# Tuning a minibinder against a DUF6950 family protein

The target is a DUF6950 family protein from Alphaproteobacteria.

Target sequence: MADDITARLWAFLEPFDGKAVEWGVDDCSAWCAAWARDCGHDVHLPAYASEDEARALIDAAGGLVNVWDNVCASAGVCERIGDPQSGDVGIIPTNRFGPVGVIWADNGLACWRLKTSGLWLKPRTFIKTWAIT

Starting binder sequence: NFNVKLEDFDDVDEMKFGLKPPKPDFDYNKMGSILISLAVSSKSKKELLEKFKELEKEVQSMSEEDRKISIKAIKTFLELLEAMNV

Co-folded model of the target and the binder:
């Protein structure tokens, strides 16, 4: 149910507010995987401990979407067909960063992990979304 | 070289700040618009920070809860700008 998953999402997010981001633990991609695991899906990114290591993994896979395709396929997590739904994880474009990982909520809002908190956006486009049920 | 443009935010319709449940009567979109407007009108990061200090003074008249949300919005927006290499 959307209301149940939305409440669960807020409970998941609250401890991160004010916490300095740790690469490989709760950065914009890693916390999406952590959220999927909180929902019972066996989603695990390759290990990394720095931005440079994360970039190297992305480059080796041929892009962030390929990283997530592989990880989600291994976990049995399917691509979302249609519009993103509350609780989904996905990748949106940004004007200056390129692709970033987000967690979707109600009303088309997507959360992007920043240095000590998060930014909620209502993106006009998205690159790819995986269904977290 | 500080250069924030309105077009930098063309890919989004809304902005909200923080990872706690939103307060129903706080106008997050208005706050986001204010922050974007101040950044776009500034010629340097120093000028923007001075404008943010003035904004922090203005929000002192808010309730404690609204003030905390506003301060969080300012800090989070600065983190976004830092990520944008500005």

Every structure and outcome here is a computed prediction, and none has been measured.

## D10→G, K75→M and E79→D

What happens when the binder takes a glycine in a loop and two swaps in helix 3?

Result: The design ranks lower than its parent, the starting sequence. Binder E79 lies against target L114, K115 and T116, while the shorter D79 rests only on K115, though it still hydrogen-bonds to T116. Binder G10 loses the backbone hydrogen bond to target R124, and M75 gives up a faint contact with target T116. Any of these could contribute.

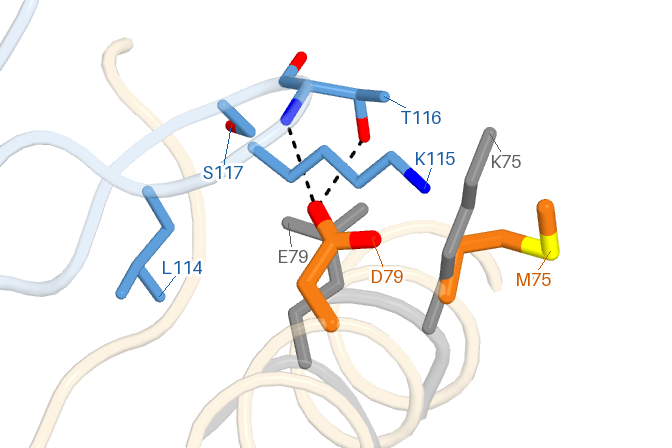
Binder E79→D and K75→M beside target L114, K115 and T116, with old side chains gray, new ones orange and target residues blue. In every panel, a dashed line is a polar contact in that particular model; some don't hold up in repeat predictions, and the text doesn't count them.

## E14→P, K16→I and E79→Q

How do two swaps in the binder's strand fare alongside a neutral residue at 79?

Result: Together they rank lower. Binder E14 and K16 pair backbone to backbone with target K122 and W120. Both pairings disappear, along with E14's salt bridge to K122. Proline has no backbone NH to donate, so it plausibly disrupts the strand. Binder Q79 keeps only a hydrogen bond to target T116.

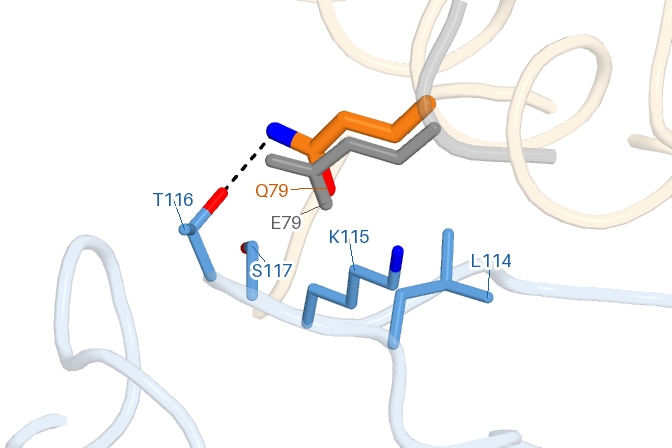
Binder E79→Q near target L114, K115, T116 and S117.

## L80→Y

What does an aromatic ring do at this spot on binder helix 3?

Result: This design ranks higher and becomes the parent sequence. Like the leucine, Y80 sits against target W112 and L119, where its broad ring may fit the nonpolar surface more fully. Nearby, binder T76 now meets target L119, and binder A83 shifts from target F97 to W112.

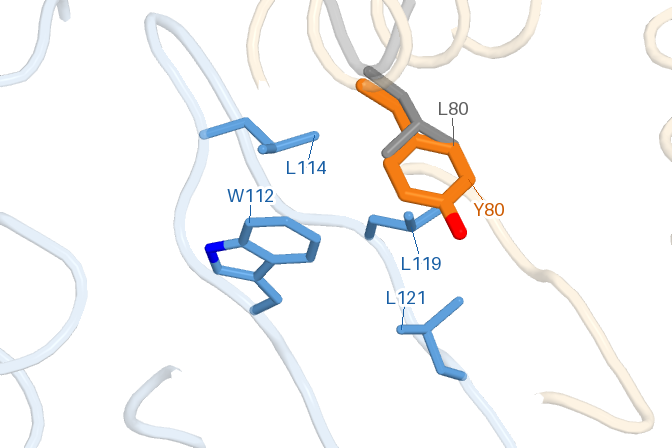
Binder L80→Y with target W112, L114, L119 and L121.

## M84→K

What comes of a positive charge near the binder's C-terminus?

Result: The swap ranks lower than the new parent. Binder M84 rests against target R96, whereas K84 only grazes target E51 and R55. Lysine may be a less suitable neighbor for the positive arginine.

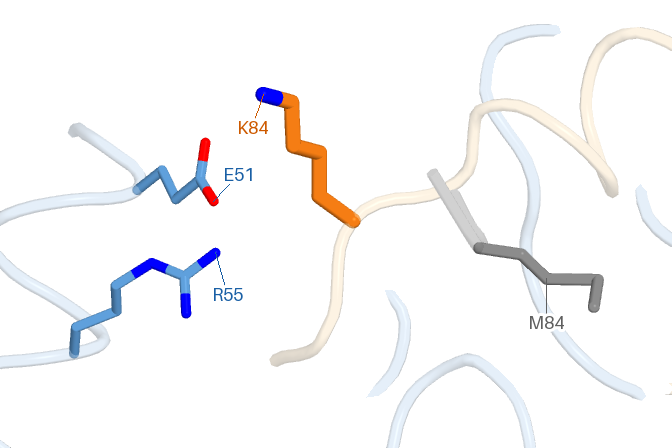
Binder M84→K near target E51 and R55, with the old binder laid onto the new pose.

## K5→E, F17→L and E79→D

How does the binder respond to a charge reversal and two smaller side chains?

Result: It ranks lower. Binder position 5 has no lasting target contact either way, and L17 touches target L119 as F17 does. Binder D79 loses glutamate's packing against target T116 and its hydrogen bond to the K115 backbone. Shorter reach is a possible cause, but it is not isolated here.

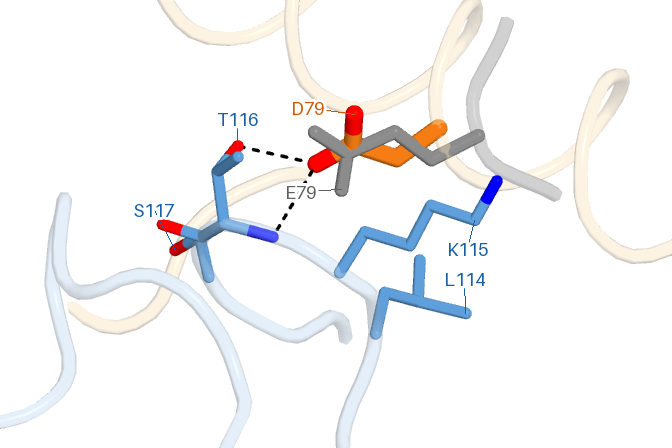
Binder E79→D alongside target L114 through S117.

## K16→R

Does it matter which positive residue sits here on the binder's strand?

Result: Arginine ranks lower than lysine. R16 preserves the backbone pairing and packing with target W120 but no longer touches target L109. Elsewhere, binder N3 and D8 lose backbone hydrogen bonds to target R96 and N95, so the cost may not be purely local.

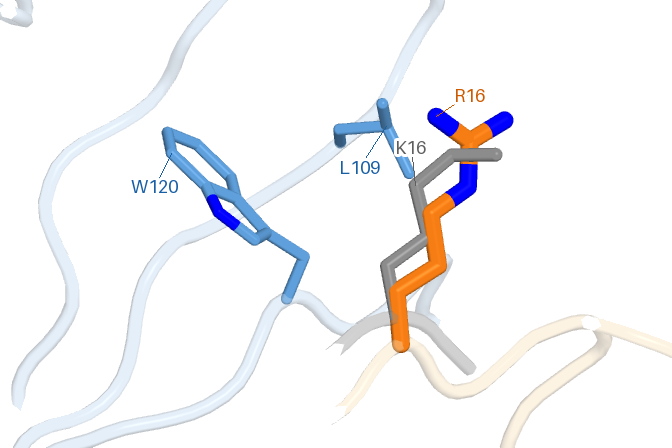
Binder K16→R next to target L109 and W120.

## D8→E, D10→N and G18→P

What do two conservative swaps and a proline do to the binder's loops?

Result: The combination ranks far lower. Binder E8 keeps the salt bridge to target R96, and N10 keeps the backbone bond to target R124. Binder P18, however, loses glycine's hydrogen bonds to target G118 and W120, and neighboring L19 comes off target F16. Proline's rigidity may distort this loop.

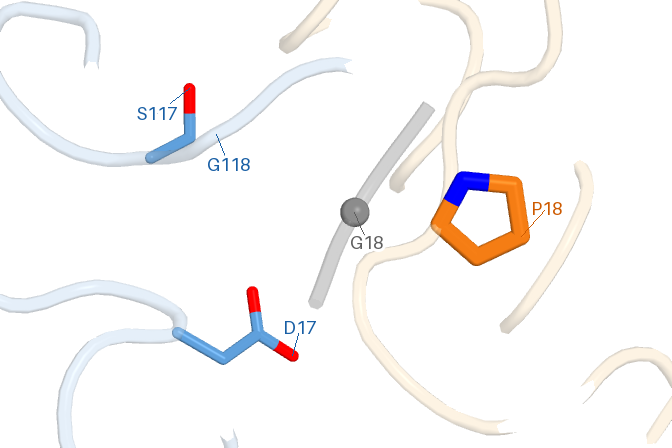
Binder G18→P near target D17, S117 and G118.

## L19→D

What if this binder loop carries an acid in place of leucine?

Result: The design ranks far lower. Binder L19 nestles among target L13, F16, D17, W31, S117 and G118. Aspartate stays against S117 and G118 but leaves the hydrophobic residues and brings its negative charge close to target D17. Lost burial and charge repulsion probably both count.

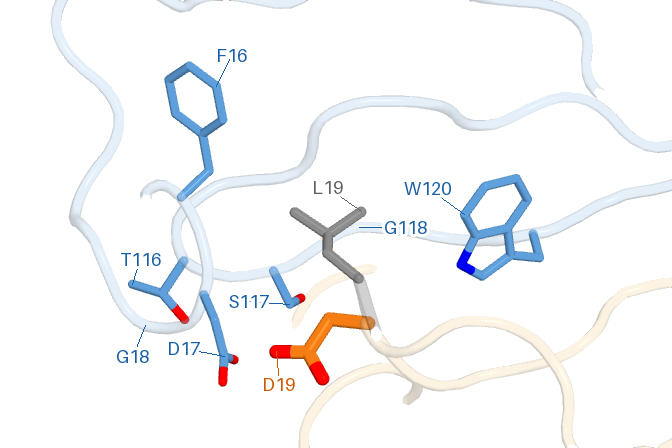
Binder L19→D among target F16, D17, S117 and G118.

## K16→Q, L19→Q and P21→K

How do two glutamines and a lysine work along the binder's strand and adjoining loop?

Result: They rank far lower than the parent sequence. Binder Q16 retains the contacts with target L109 and W120, and K21 still meets target W10. Binder Q19 loses target L13, F16 and W31, which suggests that even an uncharged polar group suits this pocket poorly, although the other swaps may contribute.

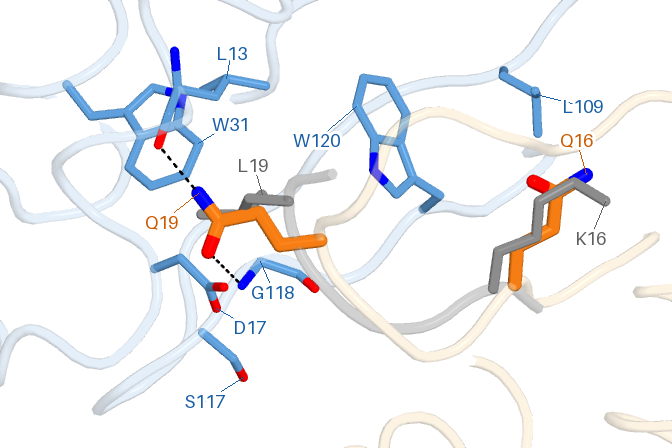
Binder L19→Q and K16→Q with target L13, D17, W31, L109 and W120.

## T76→S

What is the effect of removing a methyl group from binder helix 3?

Result: Serine ranks lower. Binder T76 leans on target L119, while S76 merely brushes target L114 and S117. Binder E79 also loses its packing with target L114. Some nonpolar bulk at 76 appears to help seat the helix.

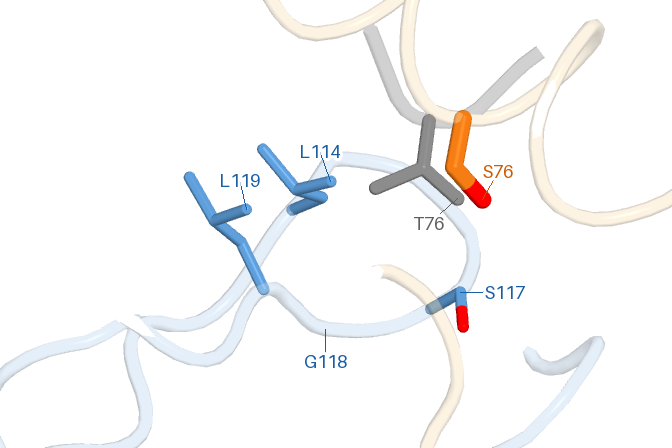
Binder T76→S beside target L114, S117, G118 and L119.

## D10→P, P21→G and K75→F

What follows when the binder gains one proline, loses another and adds a phenylalanine?

Result: This set ranks lower. Binder P10 trades a backbone bond to target R124 for contact with target T94. Binder G21, without proline's ring, hardly reaches target W10, and F75 only skims target T116, where K75 rests in the parent. No single loss can be assigned the blame.

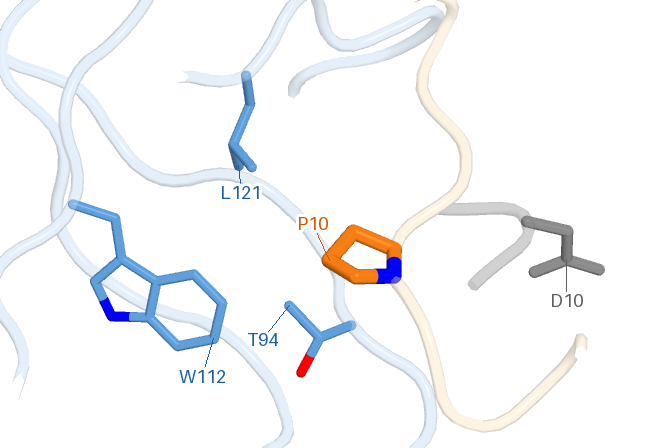
Binder D10→P with target T94, W112 and L121, the old binder overlaid on the new pose.

## K20→Y

How does tyrosine compare with lysine in the binder's loop?

Result: It ranks lower. Binder K20 grazes target W10, E14 and D17, and Y20 makes similarly faint contact with target W10 and W120, which explains little. Farther away, binder N3, D8 and D11 lose backbone hydrogen bonds to the target.

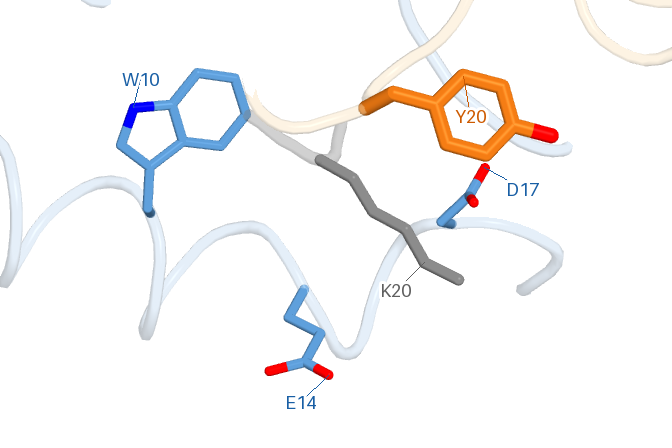
Binder K20→Y near target W10, E14 and D17.

## L19→T, Y80→I and N85→W

What happens with two beta-branched residues and a tryptophan near the binder's end?

Result: The design ranks far lower, and the prediction cannot place it reliably on the target. In the parent, binder L19 fills the pocket at target F16, binder Y80 covers target W112 and L119, and binder N85 has no stable partner. That makes the first two swaps the likelier causes.

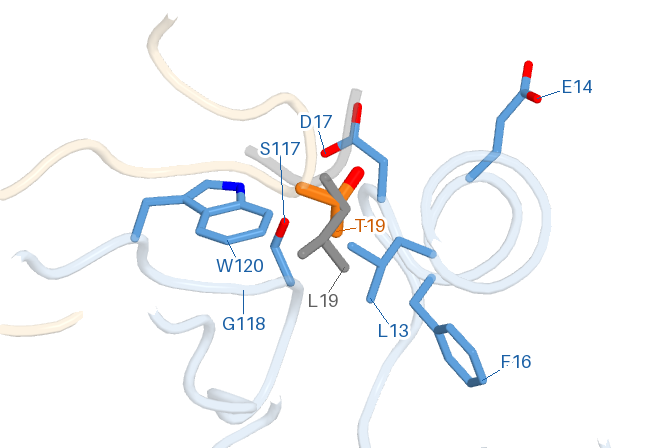
Binder L19→T with target L13, F16, D17 and G118.

## M15→D

What does an acid do in the middle of the binder's strand?

Result: Aspartate ranks far lower. Binder M15 only lightly touches target W120 and L121, so losing that contact seems too small an explanation. The backbone pairing also shifts, with binder D11 moving from target R124 to K122. Aspartate, a poor strand former, may upset the strand's alignment.

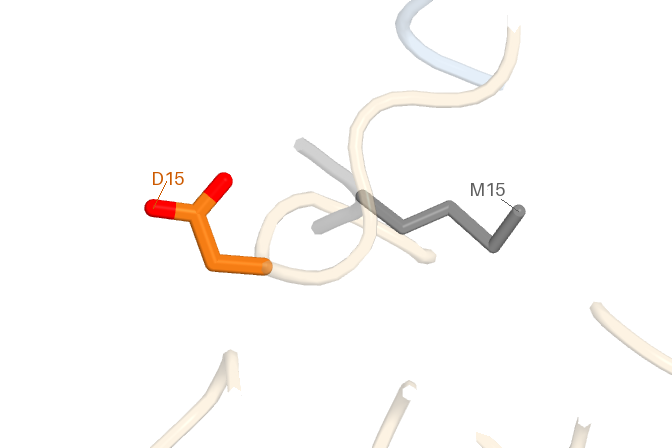
Binder M15→D, with the old binder laid onto the new pose and no target residue close enough to draw.

## E7→W, G18→S and K72→Q

How does the binder fare with two charges removed and a serine at 18?

Result: It ranks far lower, with no dependable bound arrangement to inspect. In the parent, binder E7 makes a backbone bond to target N95, binder G18 bonds to target G118 and W120, and binder K72 forms a salt bridge with target D17. Which change matters most is unclear.

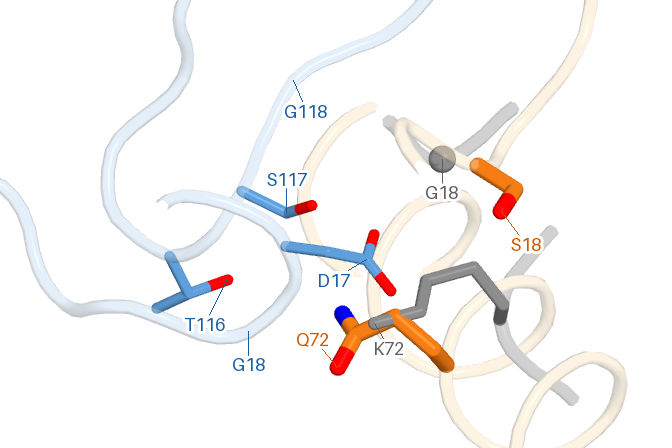
Binder G18→S and K72→Q near target D17, T116, S117 and G118.

## L19→F

What if the binder offers an aromatic ring at 19?

Result: The design ranks about the same, and the parent keeps leucine. F19 lies against the same target residues, including L13, F16 and W31, and adds C111, though the backbone bond to target D17 is gone. The pocket seems to accept either large hydrophobic side chain.

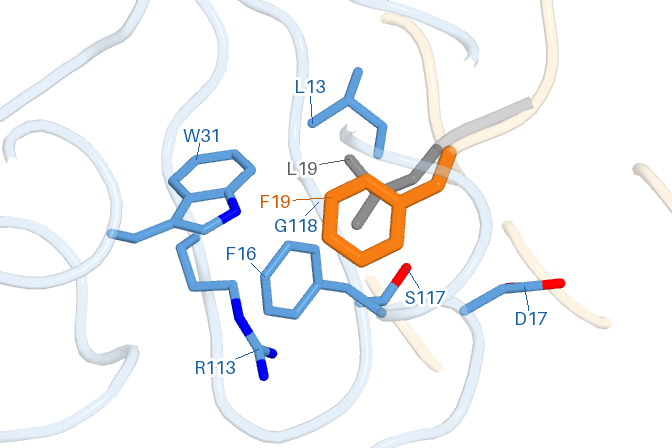
Binder L19→F among target L13, F16, D17 and W31.

## K16→R, T76→L and M84→K

What happens when two earlier binder swaps join a leucine at 76?

Result: The trio ranks higher, and all three swaps enter the parent sequence. Binder L76 settles against target L114 and S117, replacing threonine's contact with L119. Binder R16 stays paired with target W120, and binder K84 leaves target R96 for E51. Since K16→R and M84→K each rank lower alone, the larger nonpolar residue at 76 may be what helps, but it is never tested alone and the swaps may cooperate.

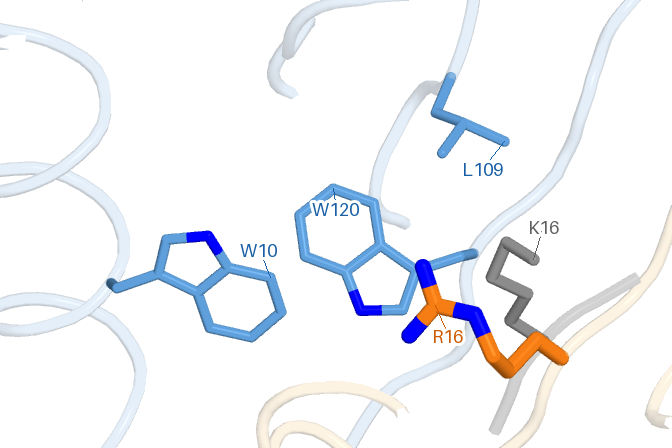
Binder K16→R with target W10, L109 and W120.

## G18→W, P24→E and K68→E

How do a bulky loop residue and two glutamates affect the binder?

Result: This design ranks higher and takes over as the parent sequence. Binder W18 gives up the backbone pairing with target G118 and only brushes target W120. Binder positions 24 and 68 make no lasting target contact before or after, while binder L19 regains target L13 but loses W31. These contacts do not explain the gain.

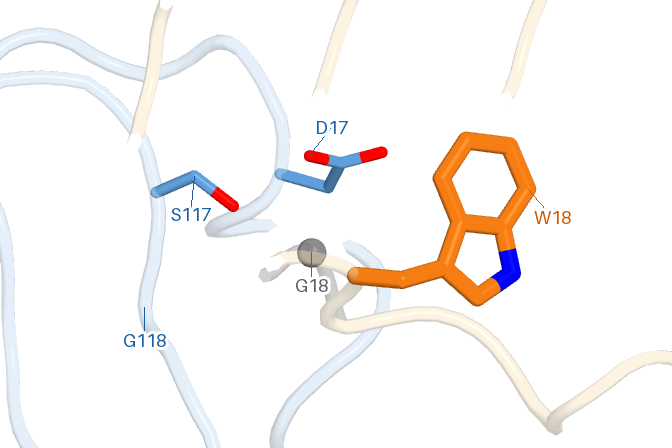
Binder G18→W beside target D17, S117 and G118.

## M15→F, R16→Q and L76→T

What comes of two swaps in the binder's strand plus a return to threonine at 76?

Result: Against the parent, this ranks far lower. Binder F15 keeps target L121 and adds L119, and Q16 holds the pairing with target W120. Binder T76 barely reaches target L114 and loses S117, while binder E79 loses its bond to the target K115 backbone. A loosened helix is plausible, though the strand swaps may share responsibility.

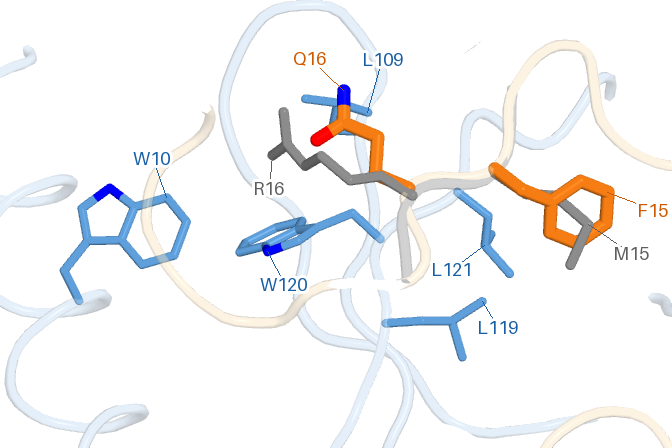
Binder R16→Q and M15→F with target L109, L119, W120 and L121.

## The swaps carried forward

The best design combines K16→R, G18→W, P24→E, K68→E, T76→L, L80→Y and M84→K. It ranks far higher than the start, and its interface is predicted with confidence.

Final binder sequence: NFNVKLEDFDDVDEMRFWLKPPKEDFDYNKMGSILISLAVSSKSKKELLEKFKELEKEVQSMSEEDREISIKAIKLFLEYLEAKNV

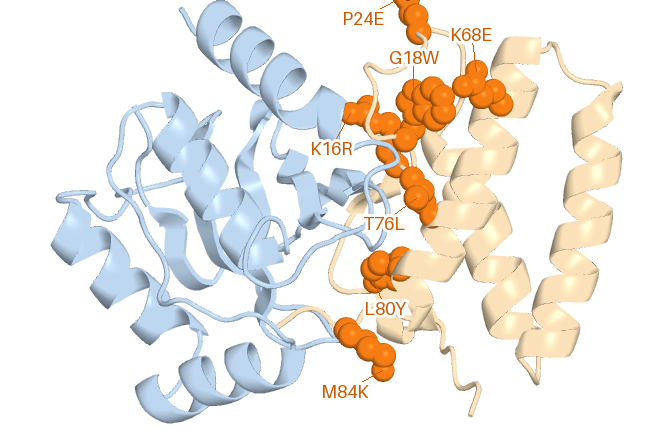
The whole final complex, with the target pale blue, the binder pale orange and side chains that differ from the start as orange spheres.

## What this target wants from a binder

The predictions favor a binder strand at positions 13 to 16 that pairs with the backbone of target W120 and K122, with binder D13 and E14 forming salt bridges to target R124 and K122. In the following loop, they favor leucine or phenylalanine at binder 19 for the pocket around target L13 and F16. The best design also keeps binder P21 and P22 on target W10, and binder K20 and K72 beside the acidic target D17.

On binder helix 3, the favored residues are tyrosine at 80 against target W112 and L119, probably leucine at 76 against target L114 and S117, and probably glutamate at 79 to reach the backbone of target K115 and T116.

The predictions argue most clearly against aspartate at binder 15 or 19, and also against serine at 76 and tyrosine at 20. Other polar residues at 19 and proline at 14 or 18 look risky, although they appear only in combinations. Glycine at 18 is not essential, and R16 and K84 are favored only in the company of L76.